The target is a response regulator receiver protein from Alphaproteobacteria: MGRALRIAVVVEDDRAVRDLAAAILEETDLQVVEVESGEEALYHLKQHAEEVELVFTDVRLPCLFDGVDLARAISTRWPWIKVVVTSGAPGDRLNHLPTSATYLPKPWSALDVLIAAERAGQAL

The starting design is a 90-residue minibinder: QNILEAEFERLKKRVDDEELKELLELMYEIALEAMEEEGLDGMSEEELEDYARQLNDSFNDLLRFFERNRGGGGSRSVLARRRRRRRRRR

Predicted structure:
């Protein structure tokens, strides 16, 4: 009976963008967890990584490390987790994105988000 | 490196909770990995001091958040909040 919870973690400090991404992903069967920083995402992942299917993160995040750092940390520690990284202006940071992560440029539509989330899971 | 490591060890001494120590260790490992990815062996002492300051500030913010979420087995993290749609049917 151990049906795994399917969680998407949305990592974004801008409330409007966070709410929009979360609303889009809730159109899937995923349960959405919203956090405002990479460190807060790590706190959740330490406790619940086995239930997390997707992390959807902005590149620019407050605090110590950004979404690219987070994506790399996830790829090595929780490789089953799909990662979508979004940015309006990634600059050189895109060169540091793990090959397993999917990049989604801003601005995006709801369809763009859903396709990116699907590709992260299928392409791997 | 030495300055960042010293700050990490100082932060560990402030924490009695093993879960928080593990989180601090994870944050430190990721910070080191980020530094290595960007070629951080070439960072100036001033850049390392700034990074150490950011580590301290980030961890202090998480300490306050974590303390509000320490409820034992029945508590859920405030970070892990389910979103509900605005429109609800009755």
């Amino acid at each position: 009976m151990g049906r795994a919870l399917r969680i998407a973690v949305v990592v974004e400090d801008d409330r409007a963008v966070r709410d929009l991404a979360a609303a889009i992903l809730e159109e899937t069967d995923l349960q959405v967890v919203e956090v405002e920083s990479g460190e807060e995402a790590l706190y959740h992942l330490k406790q619940h990584a086995e239930e997390v299917e997707l992390v959807f993160t902005d590149v620019r995040l407050p605090c110590l490390f950004d979404g690219v750092d987070l994506a790399r940390a996830i790829s090595t520690r929780w490789p089953w987790i799909k990662v979508v990284v979004t940015s309006g202006a990634p600059g050189d940071r895109l060169n540091h994105l793990p090959t397993s992560a999917t990049y989604l440029p801003k601005p995006w539509s709801a369809l763009d988000v859903l396709i990116a989330a699907e590709r992260a899971g299928q392409a791997l | 490196q030495n300055i960042l490591e010293a700050e990490f060890e100082r932060l560990k001494k402030r924490v009695d909770d093993e879960e928080l120590k593990e989180l601090l260790e994870l944050m430190y490992e990721i910070a080191l990995e980020a530094m290595e990815e960007e070629g951080l062996d070439g960072m100036s002492e001033e850049e390392l001091e700034d990074y150490a300051r950011q580590l301290n500030d980030s961890f202090n913010d998480l300490l306050r958040f974590f303390e509000r979420n320490r409820g034992g087995g029945g508590s859920r993290s405030v970070l892990a909040r389910r979103r509900r749609r605005r429109r609800r049917r009755r």

The site is a hydrophobic patch formed by the target's L42, Y43, L64, F65 and A73, with acidic E39, E40, D66 and D69 and basic K46, R72, R77 and R93 around it. The binder covers it with its second and third helices, while an arginine-rich tail reaches toward the target's V33 and E26. All structures and effects described here come from computation, not experiment. Mutations always refer to the binder.

The first variant, L62E+R82L+R84K, reduces predicted binding. Binder L62 packs against target E39, whereas a glutamate here sits close to target E40, where repulsion is a likely cost. The two tail positions make little contact before or after. The binder shifts, and the starting design is kept.

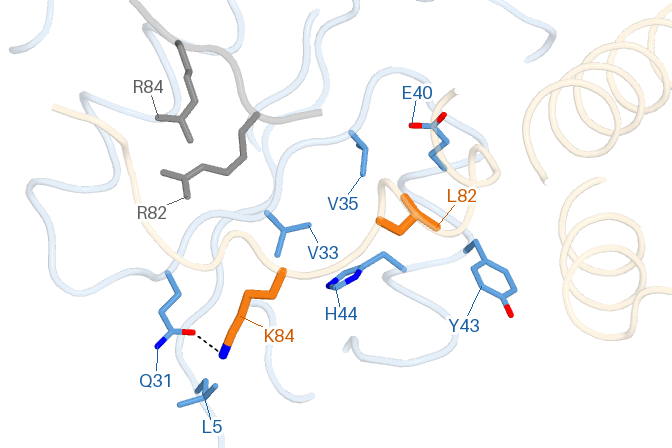
R82L and R84K near target Q31 and V33, with the old binder laid onto the new pose; old side chains are gray, new ones orange and target residues blue. Each close-up shows one of several predicted models, with close polar atoms joined by dashes; some don't hold up in repeat predictions, and the text doesn't count them.

With E38R+L79F, predicted binding improves. Binder E38 forms a salt bridge with target R93; the arginine instead bridges both D66 and D69 of the target, which may outweigh lying near the positive R93. Binder F79 keeps the leucine's packing on target Y43 but not on E40. The pose shifts, and binder M27 gains contact with target F65. Both mutations are carried forward, making this the best design so far, though their contributions cannot be separated.

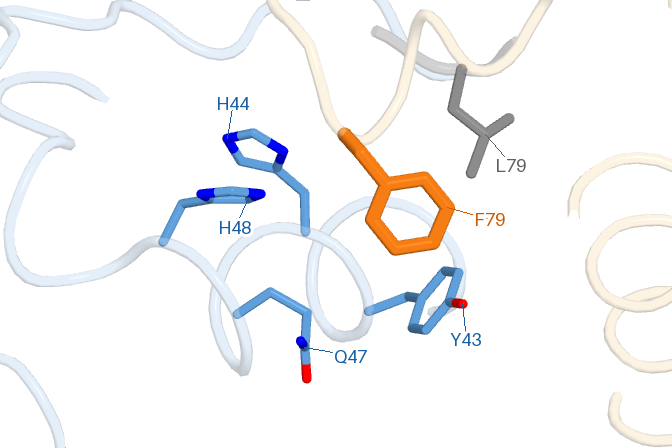
L79F near target Y43 and H44, with the old binder laid onto the new pose.

L23K+D61E+R82E lowers predicted binding and is set aside. Binder L23 lies on target L42 and Y43. Lysine hydrogen-bonds to target Y43 and Q47, but gives up L42 and brings its charge beside K46, whose salt bridge to binder E22 disappears. Binder E82 also approaches the like-charged target E34, while E61 makes no lasting contact. Either new charge clash could contribute.

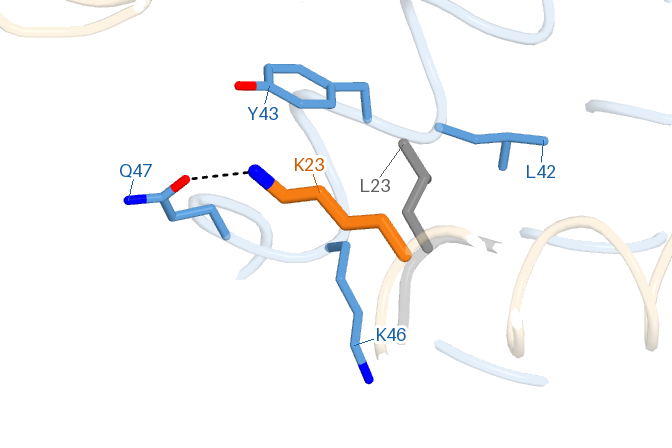
L23K with target L42, Y43, K46 and Q47.

Predicted binding falls with A34E+R84K, so neither mutation is kept. Binder A34 only grazes target D69. Glutamate reaches target R72 for a salt bridge but also presses against D69, and the pose shifts. Since position 84 hardly meets the target, crowding two carboxylates together is the likelier cause.

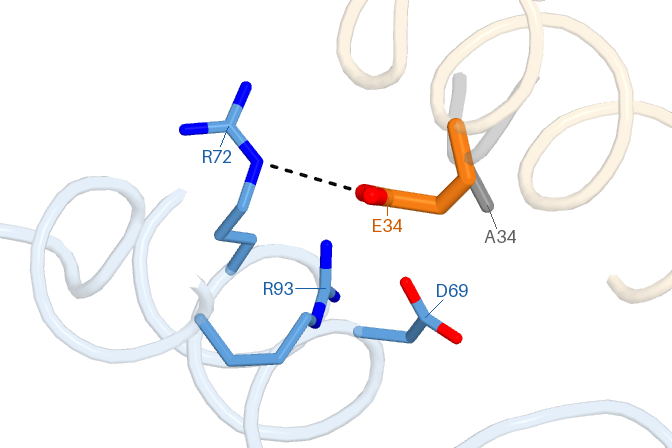
A34E among target D69, R72 and R93.

L23K+R38K+R83K sharply reduces predicted binding and is dropped. The binder can no longer be placed reliably, so there are no new contacts to read. The mutations replace the leucine on target L42 and Y43, the arginine bridging target D66 and D69, and a tail residue with only marginal contacts. Lysine keeps arginine's charge but lacks its broad hydrogen-bonding head, which might matter at position 38.

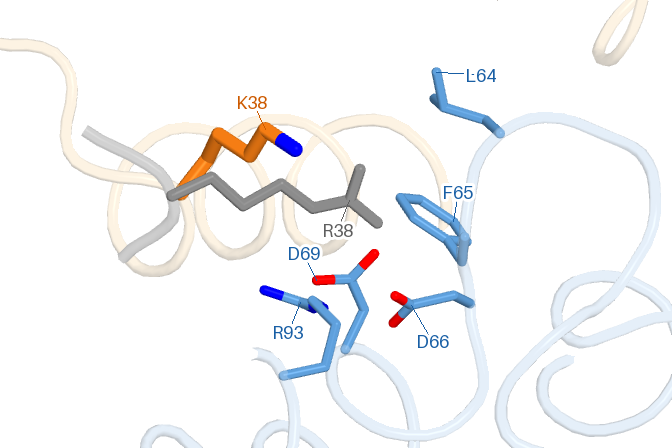
R38K near target D66, D69 and R93, with the variant laid onto the earlier design's pose.

For L26G+I30T+L55S, predicted binding is greatly reduced, and no dependable pose emerges. Binder L26 normally rests on target R77, I30 on L42, F65, A73 and R77, and L55 on L64. The variant, which is discarded, strips hydrophobic surface from all three places, and glycine may also destabilize the helix.

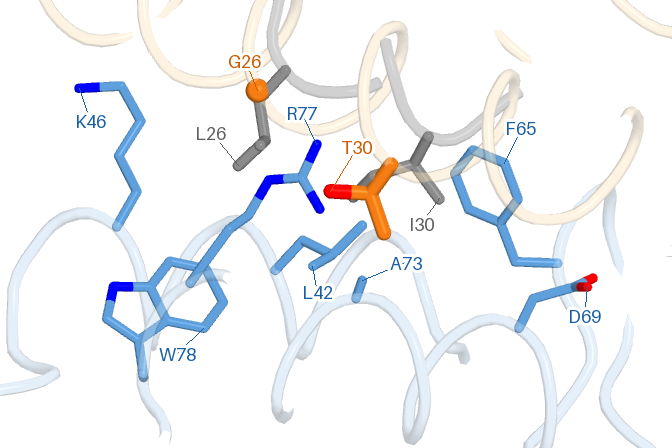
I30T and L26G near target L42, F65, A73 and R77, with the variant laid onto the earlier design's pose.

A34R+S58L+R86V causes a large drop in predicted binding and is not retained. Binder R34 bridges target D66 and D69 close to R93, the niche that R38 occupies in the best design so far. Binder L58 packs on target E39 and L64 but cannot make serine's hydrogen bond to the L64 backbone; position 86 stays out of contact. The binder moves, costing I30 its contacts with target L42 and R77, and binder E33 trades target R77 for R72. With both glutamate and arginine faring poorly, position 34 may simply need a small residue.

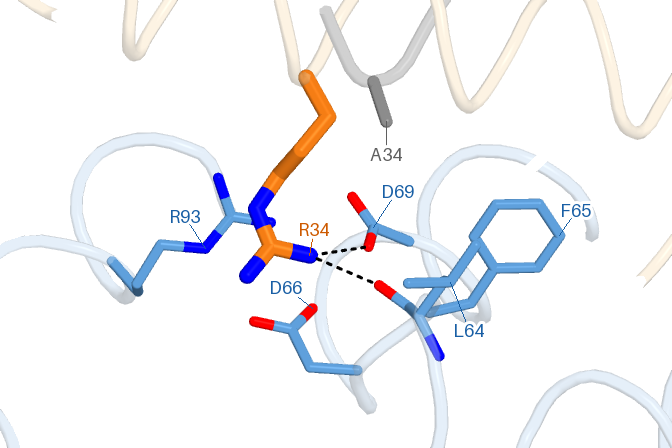
A34R beside target D66, D69 and R93.

L26A+Q54L also lowers predicted binding steeply, leaves the pose uncertain and is rejected. Binder Q54 only brushes target L64, whereas L26 packs against target R77. Both variants that shorten position 26 lose their pose, suggesting that the leucine's bulk matters, although neither tests it alone.

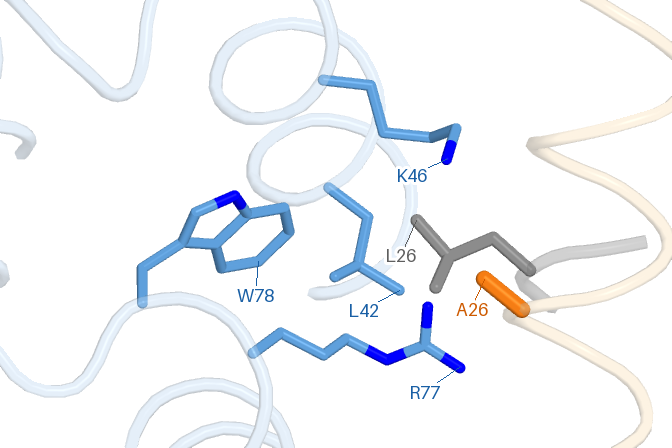
L26A near target L42, K46, R77 and W78.

S77I+R82S leaves predicted binding essentially unchanged. Binder S77 skims target V33, while isoleucine packs on target Y43; position 82 has no stable partner either way. The added contact brings no evident gain, and the best design so far stands.

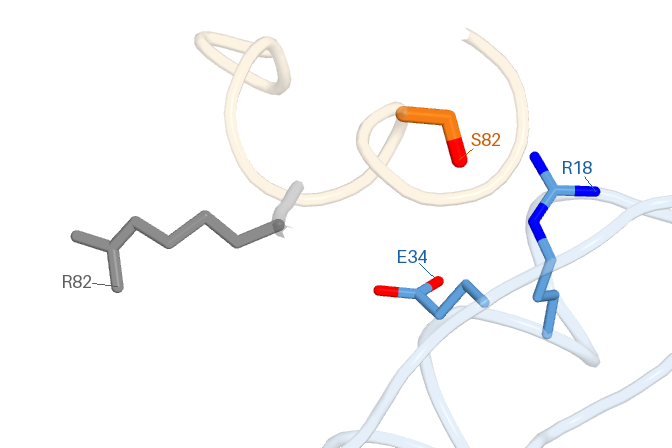
R82S near target R18 and E34, with the old binder laid onto the new pose.

Predicted binding is about the same with E37A+R83K, which is not adopted. Alanine at binder position 37 still packs on target R72, and K83 gives up only faint contacts with target E26 and E34. The pose shifts and other tail arginines touch those residues instead. This tolerance suggests that R83K was not the main problem when combined with L23K and R38K.

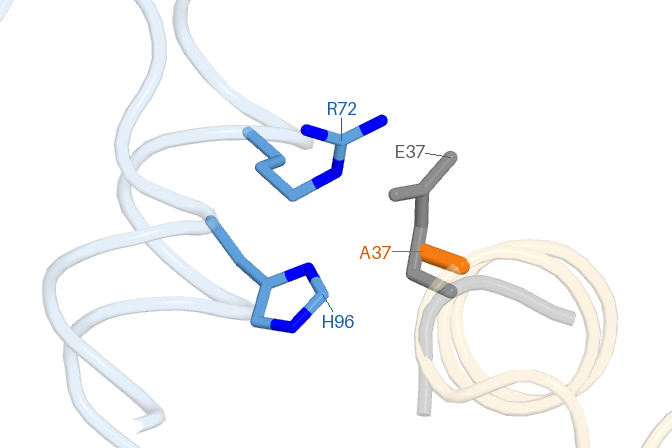
E37A beside target R72 and H96.

E33Q+R85F reduces predicted binding and is left behind. Two salt bridges go: binder E33 to target R77, and binder R85 to target D19. Glutamine only grazes target R72, and phenylalanine finds no regular partner. As the pose shifts, binder M27 and I30 lose their contacts with target F65 and R77 respectively, and S58 loses its hydrogen bond to the target's backbone.

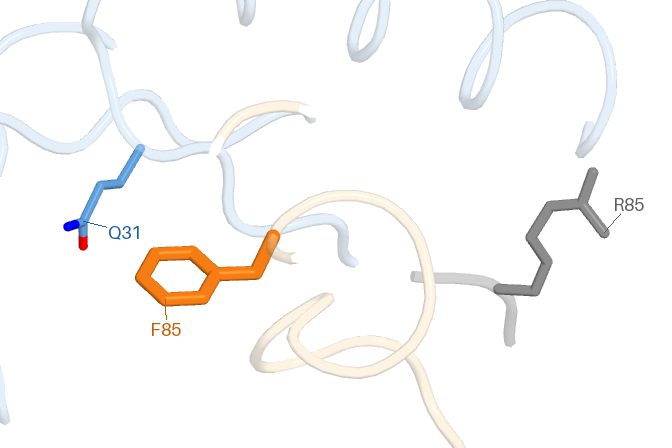
R85F near target Q31, with the old binder laid onto the new pose.

I30V+V78P makes little difference to predicted binding and is not carried forward. Valine at binder position 30 no longer reaches target R77 but still covers L42, F65 and A73. Binder P78 adds packing on target Y43 where the valine had no firm contact, while the S58 hydrogen bond is lost.

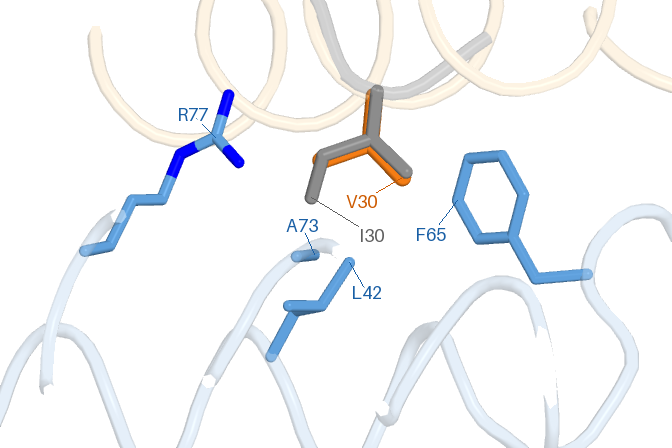
I30V against target L42, F65, A73 and R77.

With E22N+I30V, predicted binding holds roughly level, and the best design so far remains. Valine makes the same contacts as before. Binder N22 gives up the salt bridge to target K46, against which binder L26 now packs. That bridge appears dispensable, at least in this combination.

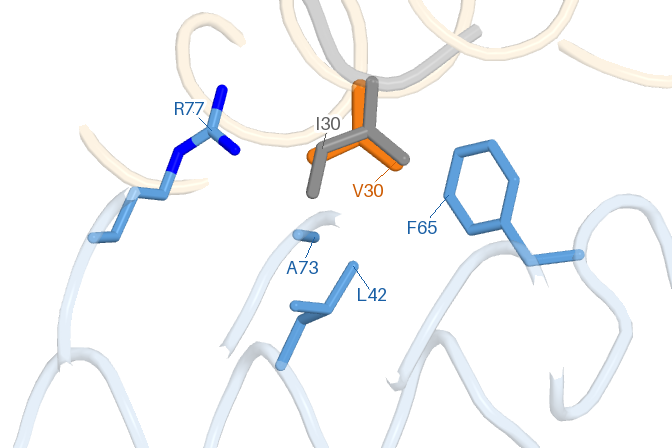
I30V with target L42, F65, A73 and R77.

R85D+R88Q has no clear effect on predicted binding and is not kept. Binder position 85 loses its salt bridge to target D19, and position 88 is out of contact before and after. Since that bridge can go at little cost, E33Q becomes the stronger suspect in E33Q+R85F.

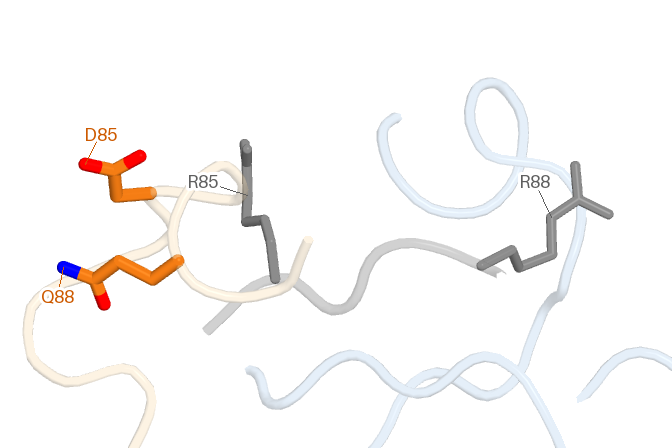
R85D and R88Q, with the old binder laid onto the new pose and no target residue close enough to draw.

A31L+L55F improves predicted binding. Binder A31 touches only target F65, while leucine spans both L64 and F65. Binder F55 keeps the packing on target L64, though binder Y51 loses it. The larger side chains probably enclose this hydrophobic loop more completely. Both are carried forward in the new best design so far.

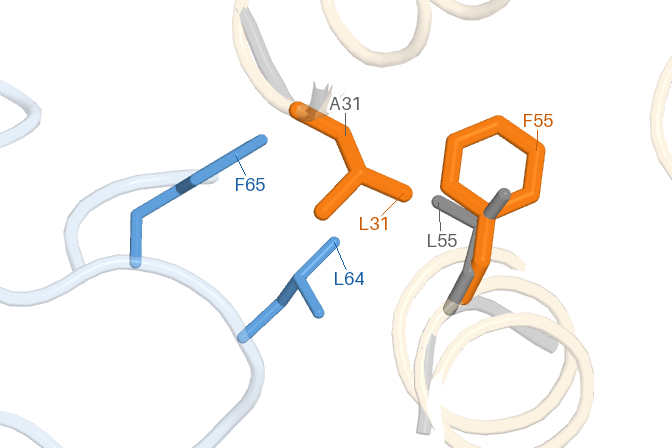
A31L and L55F around target L64 and F65.

Predicted binding is reduced by E19Y+Q54Y+S58W, which is discarded. Binder Y19 loses glutamate's hydrogen bond to target Q47. Binder Y54 packs on target L64, and W58 on E39, C63 and L64, but the serine's hydrogen bond to the L64 backbone goes, as does binder L31's contact with L64. The rings may crowd a loop that is already well covered.

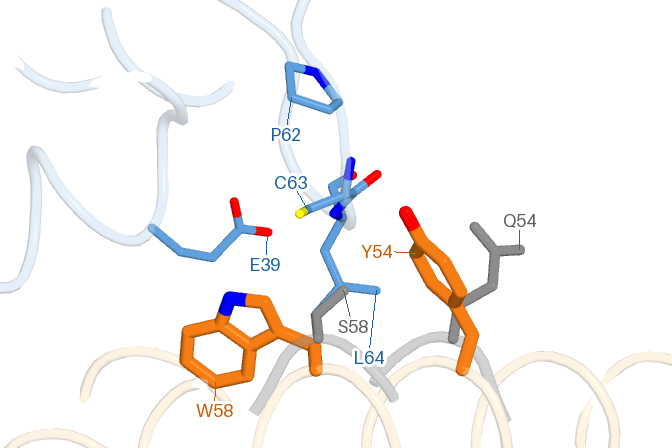
S58W and Q54Y near target E39, C63 and L64.

F66H+F79M+A80L raises predicted binding. Binder H66 preserves the ring packing on target Y43 and adds a hydrogen bond to it. Binder M79 leaves Y43 and only skims target V33, E34, V35 and E40, while L80 packs on V33, where alanine had no stable contact. The binder's own F65 now settles on target E40 and Y43. The gain belongs to the three mutations together, and they become part of the best design so far.

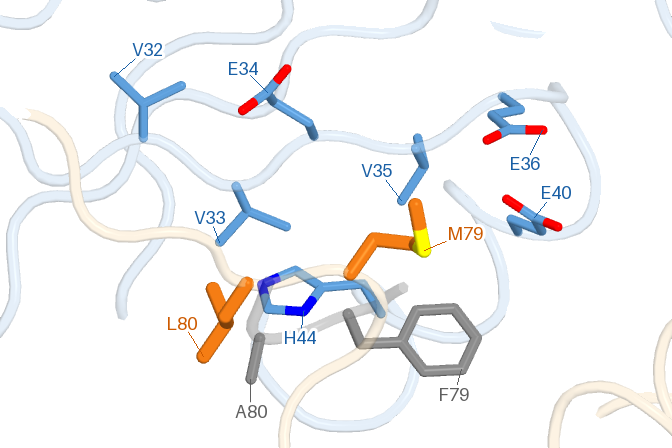
F79M and A80L beside target V33, E34, V35 and E40.

I30V+L62I leaves predicted binding much as it was and is not adopted. Binder V30 again keeps target L42, F65 and A73 while losing R77, and binder L26 gains target L42. Isoleucine at position 62 makes the same contacts as leucine, with target E39, E40 and Y43.

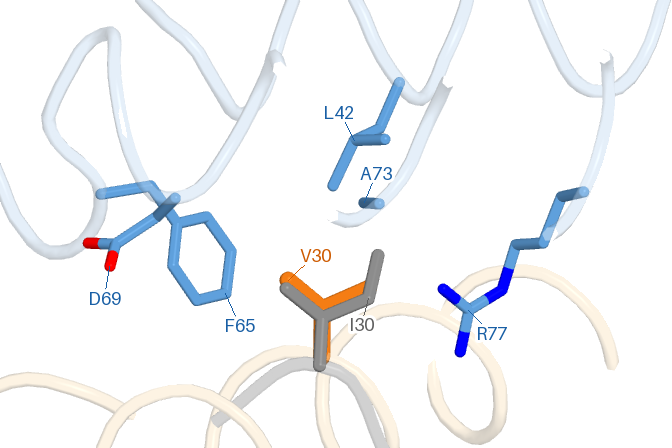
I30V near target L42, F65, A73 and R77.

The best design overall carries A31L+E38R+L55F+F66H+L79M+A80L, with a confidently modelled interface and much better predicted binding than the start: QNILEAEFERLKKRVDDEELKELLELMYEILLEAMEERGLDGMSEEELEDYARQFNDSFNDLLRFHERNRGGGGSRSVMLRRRRRRRRRR

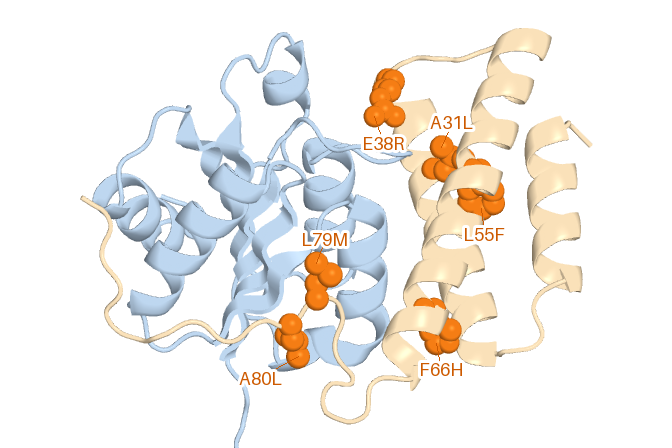
The final complex, with the target pale blue, the binder pale orange and side chains that differ from the start as orange spheres.

The predictions favor a hydrophobic center on the binder: leucine at 23 against target Y43, leucine at 26 against target R77, and isoleucine or valine at 30 over target L42, F65 and A73. Leucine at binder position 31 and phenylalanine at 55 suit the target's L64–F65 loop. Target Y43 is well served by leucine or isoleucine at binder position 62, phenylalanine at 65 and histidine at 66, and target V33 by leucine at 80. At the rim, the predictions favor binder E33 facing target R77 and binder R38 facing target D66 and D69.

They disfavor shortening binder L26, putting lysine at 23 or glutamate at 62, and enlarging A34 or S58, even when that adds contacts. The binder's E22, E37 and tail arginines appear more forgiving. Because every variant combines mutations, these preferences for individual positions remain inferences.